# Mutating a minibinder against a Leptospira Hsp90 ATPase activator homologue

The target was the Activator of Hsp90 ATPase homologue 1/2-like C-terminal domain-containing protein from Leptospira.

Target sequence: MEIKYEIYIAAKPEQVWNILVSKEESSKIFHGCGIESDFKVGSNYAYIGPGPSGDKTVHVEGKILEIVPNKILSMTLLVGSVYGEHYKNFESRTVYTLEPYGNSTRLKLVNDKIKEGDPSYERSADGGWARVLSSIKSLAETGKPLELPMGEG

Starting binder sequence: SAAAAVLAVLNAARFYLMMFADLDPDDDAMEYTARVLAYVTKKSGSKDGQLRADAEEVVRRLRSEKDPDERRRLVRQAIRLLRRFEREARRAQ

Modelled complex:
Amino acid sequence: MEIKYEIYIAAKPEQVWNILVSKEESSKIFHGCGIESDFKVGSNYAYIGPGPSGDKTVHVEGKILEIVPNKILSMTLLVGSVYGEHYKNFESRTVYTLEPYGNSTRLKLVNDKIKEGDPSYERSADGGWARVLSSIKSLAETGKPLELPMGEG
Amino acid sequence: SAAAAVLAVLNAARFYLMMFADLDPDDDAMEYTARVLAYVTKKSGSKDGQLRADAEEVVRRLRSEKDPDERRRLVRQAIRLLRRFEREARRAQ
Repeated sequence: MEIKYEIYIAAKPEQVWNILVSKEESSKIFHGCGIESDFKVGSNYAYIGPGPSGDKTVHVEGKILEIVPNKILSMTLLVGSVYGEHYKNFESRTVYTLEPYGNSTRLKLVNDKIKEGDPSYERSADGGWARVLSSIKSLAETGKPLELPMGEG
Repeated sequence: SAAAAVLAVLNAARFYLMMFADLDPDDDAMEYTARVLAYVTKKSGSKDGQLRADAEEVVRRLRSEKDPDERRRLVRQAIRLLRRFEREARRAQ
């Protein structure tokens, strides 16, 4: 299965790229969980932030598959075991592609190689990635990510 | 600070809680939710005794409940309590 989005951001590719690969900037998109990696093909990466006990915890991890600065970031995606051991069985791939579009950036997101029965697929396809991309756009254009609600009581 | 620690854990919890809003919580989701609520309750040091008592009861129930409808109700209740701790922590900053 796959999920695809294409959005347009009023910022240059280098600015959008920095949001994806900077620990500080990516943490603004991913709820305090910033990306850490050597950013070389074959290197591990992880989104690391507070776990439910307040300690540093891996929330998402994988390997860098391809990287072309300011253009392509391709990685495997595993949801962290903090959310359940069964997620180890559902590796997928995330590909960000950035292209100049006048004074703006065309950002393409592909989440593919999604296995049948992946517990995160329905949520990711039904608004999950759209909210991530919208937050990236907001951060790049205004300096602030989207502030998302924590469910409803 | 305690307020900052509470807010950081709550922010990260949004990452997970958004993943199962429309799904039946499994044992792992119930335990994750219970762990977040237990941590925040203790770390906040809230002077609202009723808030702490309500949260402690919900933590206990999250860890024992097996009925799918009741699980969904408990997760929603936990989220409401977490939002109250969040407001309290934001005021303390």

All structures and binding outcomes described here were computed, and none was checked by experiment.

## 1. Arg14 to Glu and Tyr16 to Arg

Together, these mutations in the binder's first helix left predicted affinity about the same and were not kept. Arg14 had lain against target His31 and Met150 and hydrogen-bonded to the Leu148 backbone. Glu14 stayed on target Met150 but bonded to the Gly153 backbone instead. Arg16 retained the tyrosine's contact with target Tyr83, reached Val79 and hydrogen-bonded to Ser120. Gains and losses may have cancelled.

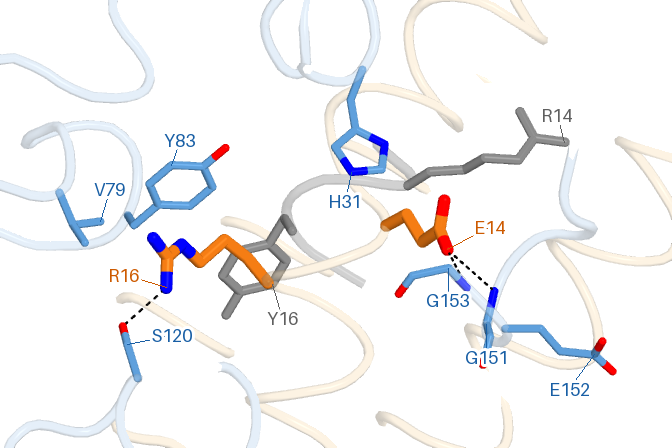
Arg14 to Glu and Tyr16 to Arg, with old side chains in gray, new ones in orange and target residues, including His31, Tyr83, Ser120 and Gly153, in blue. Only one of the repeated predictions is pictured each time, with dashes for its possible hydrogen bonds; the text counts only contacts that most of the models share.

## 2. Phe20 to Asp and Arg80 to Asn

The predicted effect was neutral, so the starting design stood. Phe20, at the end of helix 1, had only grazed target Arg123, and Asp20 made no lasting contact. Binder position 80, in helix 4, engaged the target with neither side chain, so there was apparently little to lose.

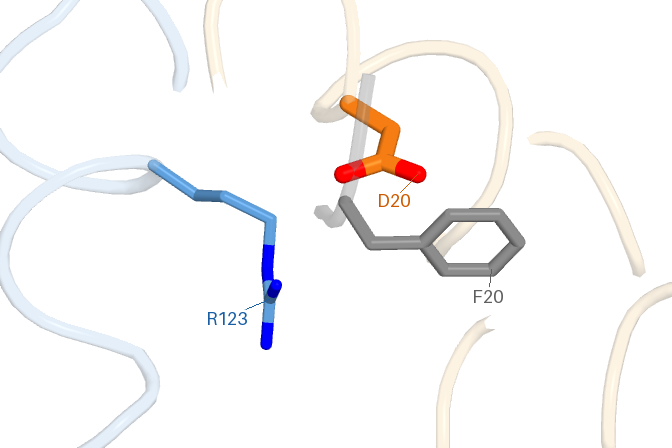
Phe20 to Asp, shown with target Arg123.

## 3. Ala8 to Pro

This mutant was predicted to bind much as before and was set aside. Both side chains merely brushed target Pro50. Proline often disrupts helices, but the model tolerated it at this point in helix 1.

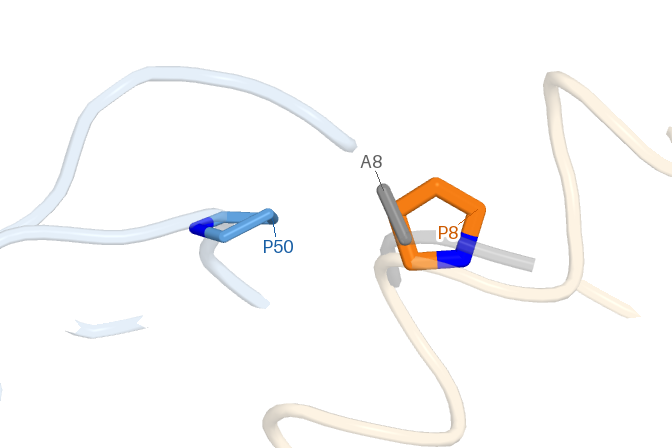
Ala8 to Pro beside target Pro50.

## 4. Arg76 to Tyr

No real change in affinity was expected from this helix 4 mutation, and it was dropped. Arg76 had no steady partner, and the tyrosine only skimmed target Gly151, probably burying too little of its ring to matter.

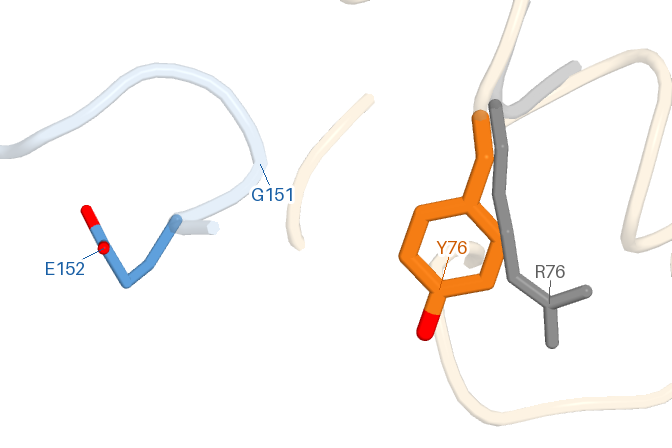
Arg76 to Tyr near target Gly151 and Glu152.

## 5. Leu23 to Phe

Predicted affinity held level, and the mutation was not adopted. In the loop after helix 1, Leu23 had lightly touched target Glu122, whereas Phe23 rested on target Arg123. Aromatic rings can pair well with arginine, but the added contact brought no evident benefit.

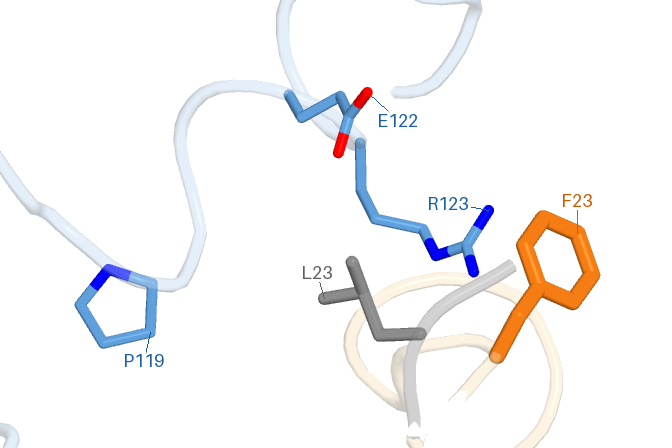
Leu23 to Phe with target Pro119, Glu122 and Arg123.

## 6. Arg83 to Gln

This mutation was predicted to improve binding, and the mutant became the best design so far. In helix 4, Arg83 had leaned on target Glu152, while Gln83 only grazed target Met150, which hardly explained the result. The gains lay in helix 1, where Phe15 met target Phe30 and Met19 met target Gly128 and Trp129. Removing the long arginine may have let that helix settle more closely.

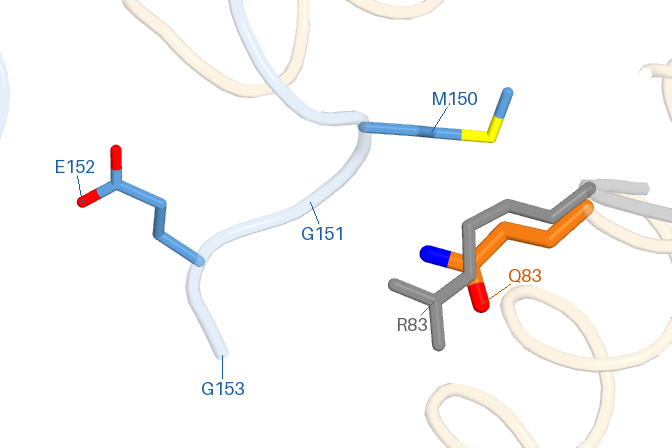
Arg83 to Gln alongside target Met150, Gly151, Glu152 and Gly153.

## 7. Asn11 to Asp and Leu23 to Lys

The pair was expected to reduce affinity and was rejected. Asn11, in helix 1, had hydrogen-bonded to target His31, including its backbone. Asp11 still touched the histidine but lost the bonding, plausibly because a carboxylate cannot donate hydrogen bonds as an amide does. Binder Phe15 also let go of target Phe30 and His31. Lys23, like leucine, only skimmed target Glu122 and Arg123, so position 11 was the likelier cause, though it was not tested alone.

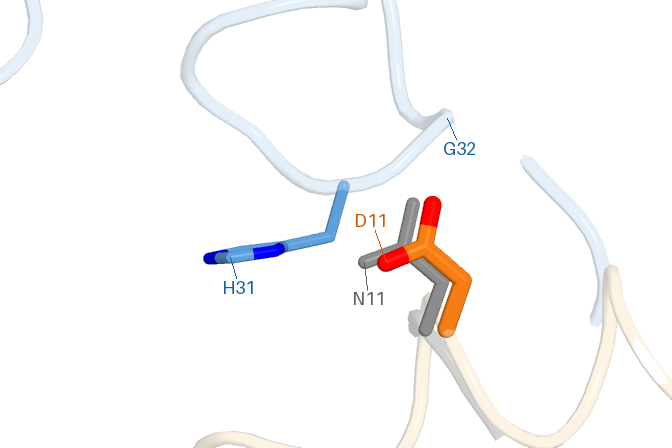
Asn11 to Asp next to target His31 and Gly32.

## 8. Ala13 to Phe

Predicted affinity was higher, and Phe13 joined Gln83 in the best design so far. Alanine had made no stable contact, but the larger ring reached from helix 1 to target Met150, whose flexible, sulfur-containing side chain suits an aromatic partner. Binder Leu17 also gained contact with that methionine, while Met19 moved from target Gly128 and Trp129 to Val79. Better burial of target Met150 was a plausible source of the gain.

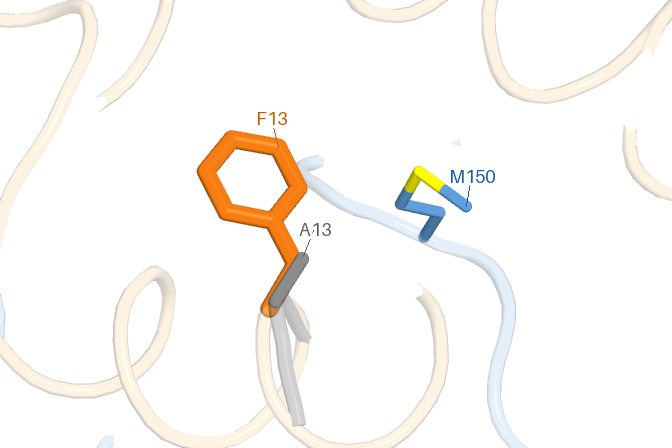
Ala13 to Phe with target Met150.

## 9. Phe15 to Asp

The predicted effect was strongly negative, so Phe15 stayed. Its ring had projected from helix 1 into a site formed by target Phe30, His31, Cys33, His59 and Val60. With aspartate the binder shifted, leaving the new side chain in faint contact with target Arg123 and Gly153. Binder Phe13 left target Met150, and Asn11 lost its hydrogen bond to target His31. A small, charged group presumably could neither fill this largely nonpolar site nor tolerate burial there.

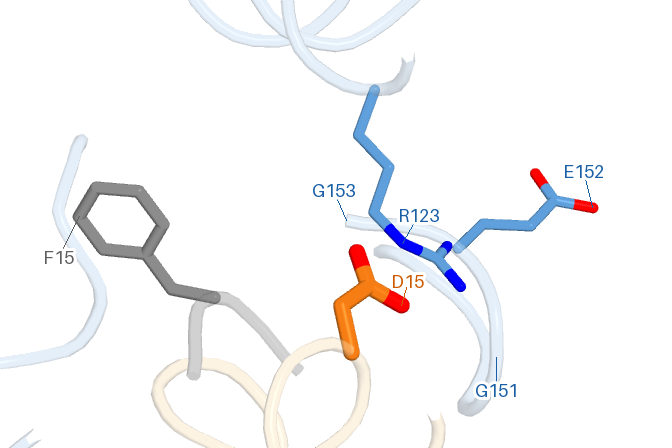
Phe15 to Asp, with the old binder laid onto the new pose, near target Arg123, Gly151, Glu152 and Gly153.

## 10. Ala8 to Met and Arg35 to Tyr

This combination was predicted to impair binding severely and was discarded. Met8 made fuller contact than alanine, lying against target Pro50 and Gly54. In helix 2, however, Arg35 had rested on target Pro52, and Tyr35 found no steady partner. Binder Ala12 lost target Pro50, and Asn11 lost its bond to target His31. Crowding by the methionine, loss of the arginine contact or both could have been responsible.

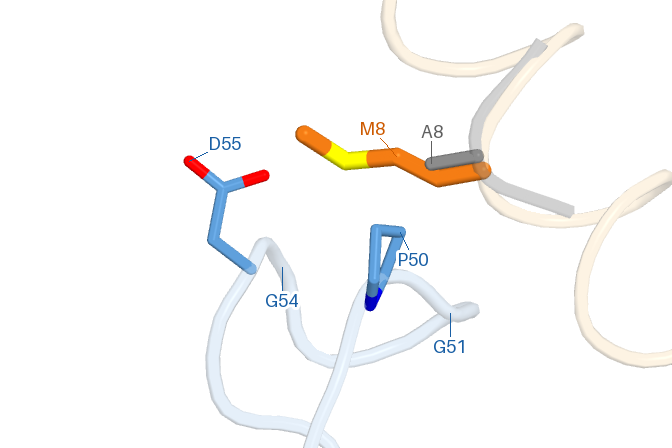
Ala8 to Met, with the old binder superposed on the new pose, beside target Pro50, Gly51, Gly54 and Asp55.

## 11. Tyr39 to Gln

Predicted affinity was much lower, and the tyrosine was retained. From helix 2, Tyr39 had covered target Pro52, Ser53 and Gly54, while Gln39 reached only the proline. A broad, flat ring probably fitted this loop of compact residues better than a flexible amide. The hydrogen bond from binder Asn11 to target His31 also disappeared, suggesting that the disturbance spread.

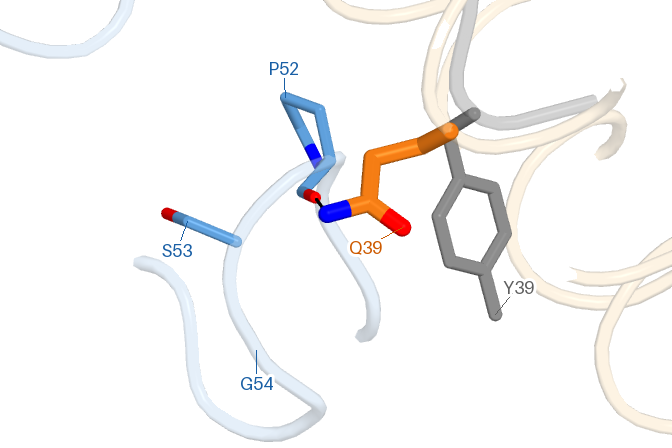
Tyr39 to Gln against target Pro52, Ser53 and Gly54.

## 12. Ala21 to Leu

The mutation made little difference to predicted binding and was not carried forward. Just past helix 1, Ala21 had brushed target Arg123, and Leu21 formed a backbone hydrogen bond to it, an interaction that needs no large side chain. Binder Met19 traded target Val79 and Tyr83 for Ser124, Gly128 and Trp129, perhaps an even exchange.

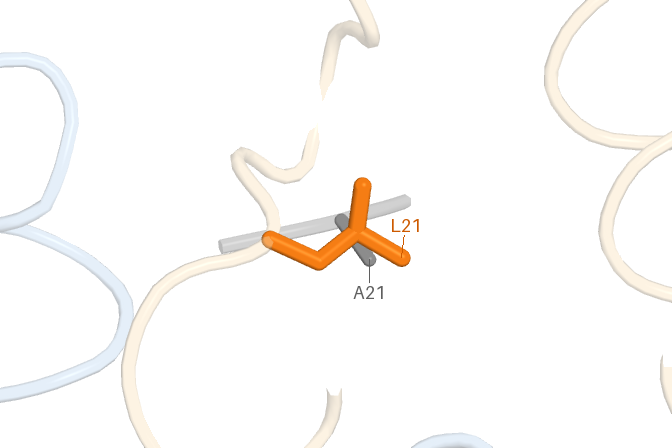
Ala21 to Leu, with no target residue near enough to draw.

## 13. Leu82 to Arg

This helix 4 mutation had a negative predicted effect and was not kept. Arg82 touched target Met150 as leucine had, but binder Leu10 and Phe13 both lost contact with that methionine. A charged group likely unsettled the nonpolar cluster around it.

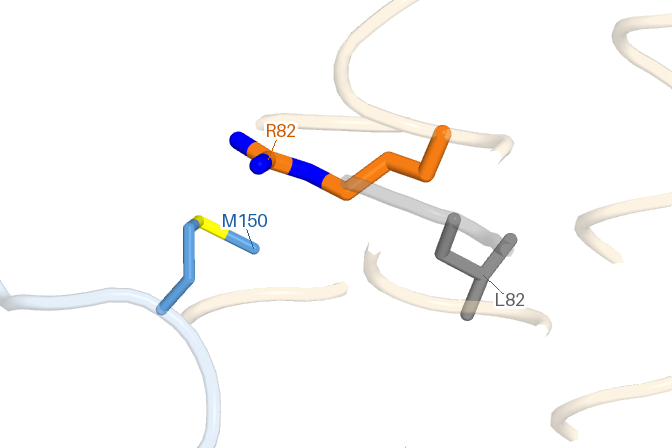
Leu82 to Arg beside target Met150.

## 14. Ala2 to Ser

Modelled affinity was essentially unchanged, and alanine remained. At the start of helix 1, neither side chain made a lasting contact with the target.

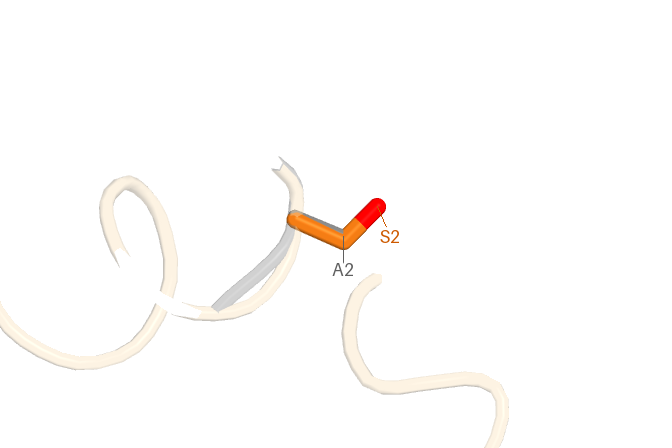
Ala2 to Ser, with no target residue close enough to appear.

## 15. Asn11 to Thr and Phe20 to Trp

These mutations were predicted to impair binding, and neither was adopted. Thr11 touched target His31 without hydrogen-bonding to it, perhaps because its polar group had less reach than asparagine's. Phe20, peripheral in the starting model, by now lay against target Val79, Tyr83, Tyr87, Pro119 and Ser120. Trp20 gained target Val60 but gave up Tyr87 and Pro119. The lost bond echoed the Asp11 mutant, although the bulkier ring could also have contributed.

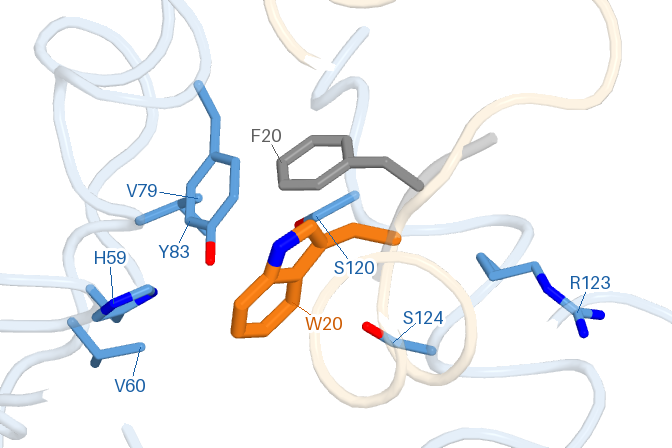
Phe20 to Trp among target residues including Val60, Val79, Tyr83 and Ser120.

## 16. Phe15 to Trp and Met18 to Asp

This helix 1 pair was expected to enhance affinity, and both mutations entered the best design so far. Trp15 kept target Phe30, His31, Cys33, His59 and Val60 as partners and added Tyr47. Met18 had touched target His31 and Val132, whereas Asp18 formed a salt bridge with target Arg131. Unlike Asp15, this aspartate was paired with a complementary charge. Fuller occupation of the aromatic site and the salt bridge were both plausible benefits, but no mutant separated them.

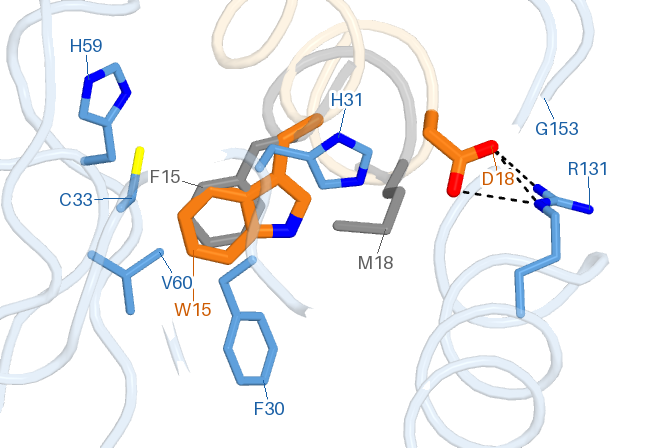
Phe15 to Trp and Met18 to Asp with target residues including Phe30, His31, Cys33, His59, Val60 and Arg131.

## 17. Glu86 to Asp

The predicted effect was negligible, so glutamate stayed. In helix 4, Glu86 had scarcely reached target Met150. The shorter aspartate lost that marginal contact, while binder Gln83 settled against the methionine.

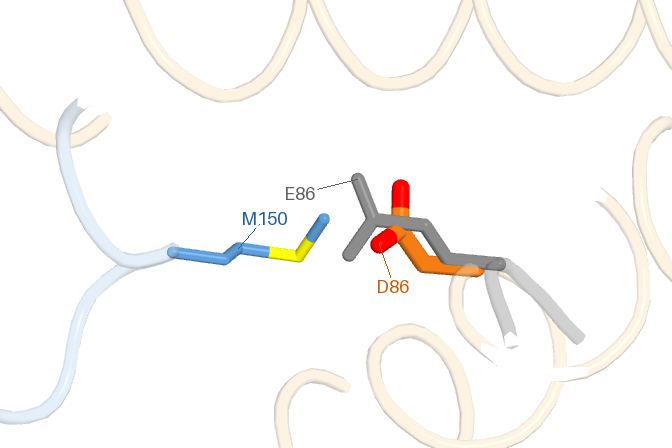
Glu86 to Asp near target Met150.

## 18. Ile79 to Val

Predicted binding neither improved nor declined appreciably, and the mutation was left out. Ile79, in helix 4, had contacted target Met150 and Gly151. The smaller valine held on to the methionine alone, suggesting that the glycine contact was dispensable.

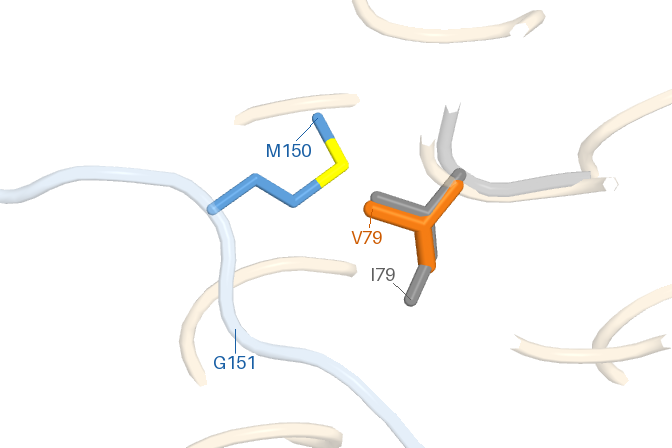
Ile79 to Val with target Met150 and Gly151.

## The final design

The best design overall was mutant 16, which carried Ala13 to Phe, Phe15 to Trp, Met18 to Asp and Arg83 to Gln. Its predicted binding was far better than that of the starting design, and its interface was modelled with confidence.

Final binder sequence: SAAAAVLAVLNAFRWYLDMFADLDPDDDAMEYTARVLAYVTKKSGSKDGQLRADAEEVVRRLRSEKDPDERRRLVRQAIRLLQRFEREARRAQ

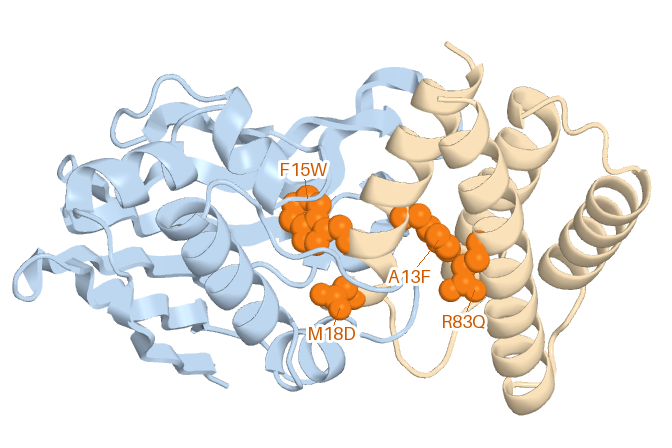
The whole final complex, with the target in pale blue, the binder in pale orange and side chains that differ from the start as orange spheres.

## What this target wants from a binder

The predictions favored a large aromatic residue at binder position 15, seated among target Phe30, His31, Cys33, His59 and Val60. They also favored Tyr39 across the target's Pro52 to Gly54 loop, with binder Tyr32, Arg35 and Val36 sharing the proline. Around target Met150 they preferred nonpolar side chains, supplied by binder Leu10, Phe13, Leu82 and either isoleucine or valine at position 79. Nearby, glutamine was preferred to arginine at binder position 83.

Among polar contacts, the models favored Asn11 hydrogen-bonded to target His31, a bond missing from most mutants with lower predicted affinity. Asp18 opposite target Arg131 was favored too, though it was tested only together with Trp15.

The predictions argued against aspartate at binder position 15, arginine at 82 and glutamine at 39. With less certainty about the individual mutations, they also disfavored replacing Asn11 or combining Met8 with Tyr35. Larger side chains at the edge of the interface, at binder positions 21, 23 and 76, offered no predicted advantage.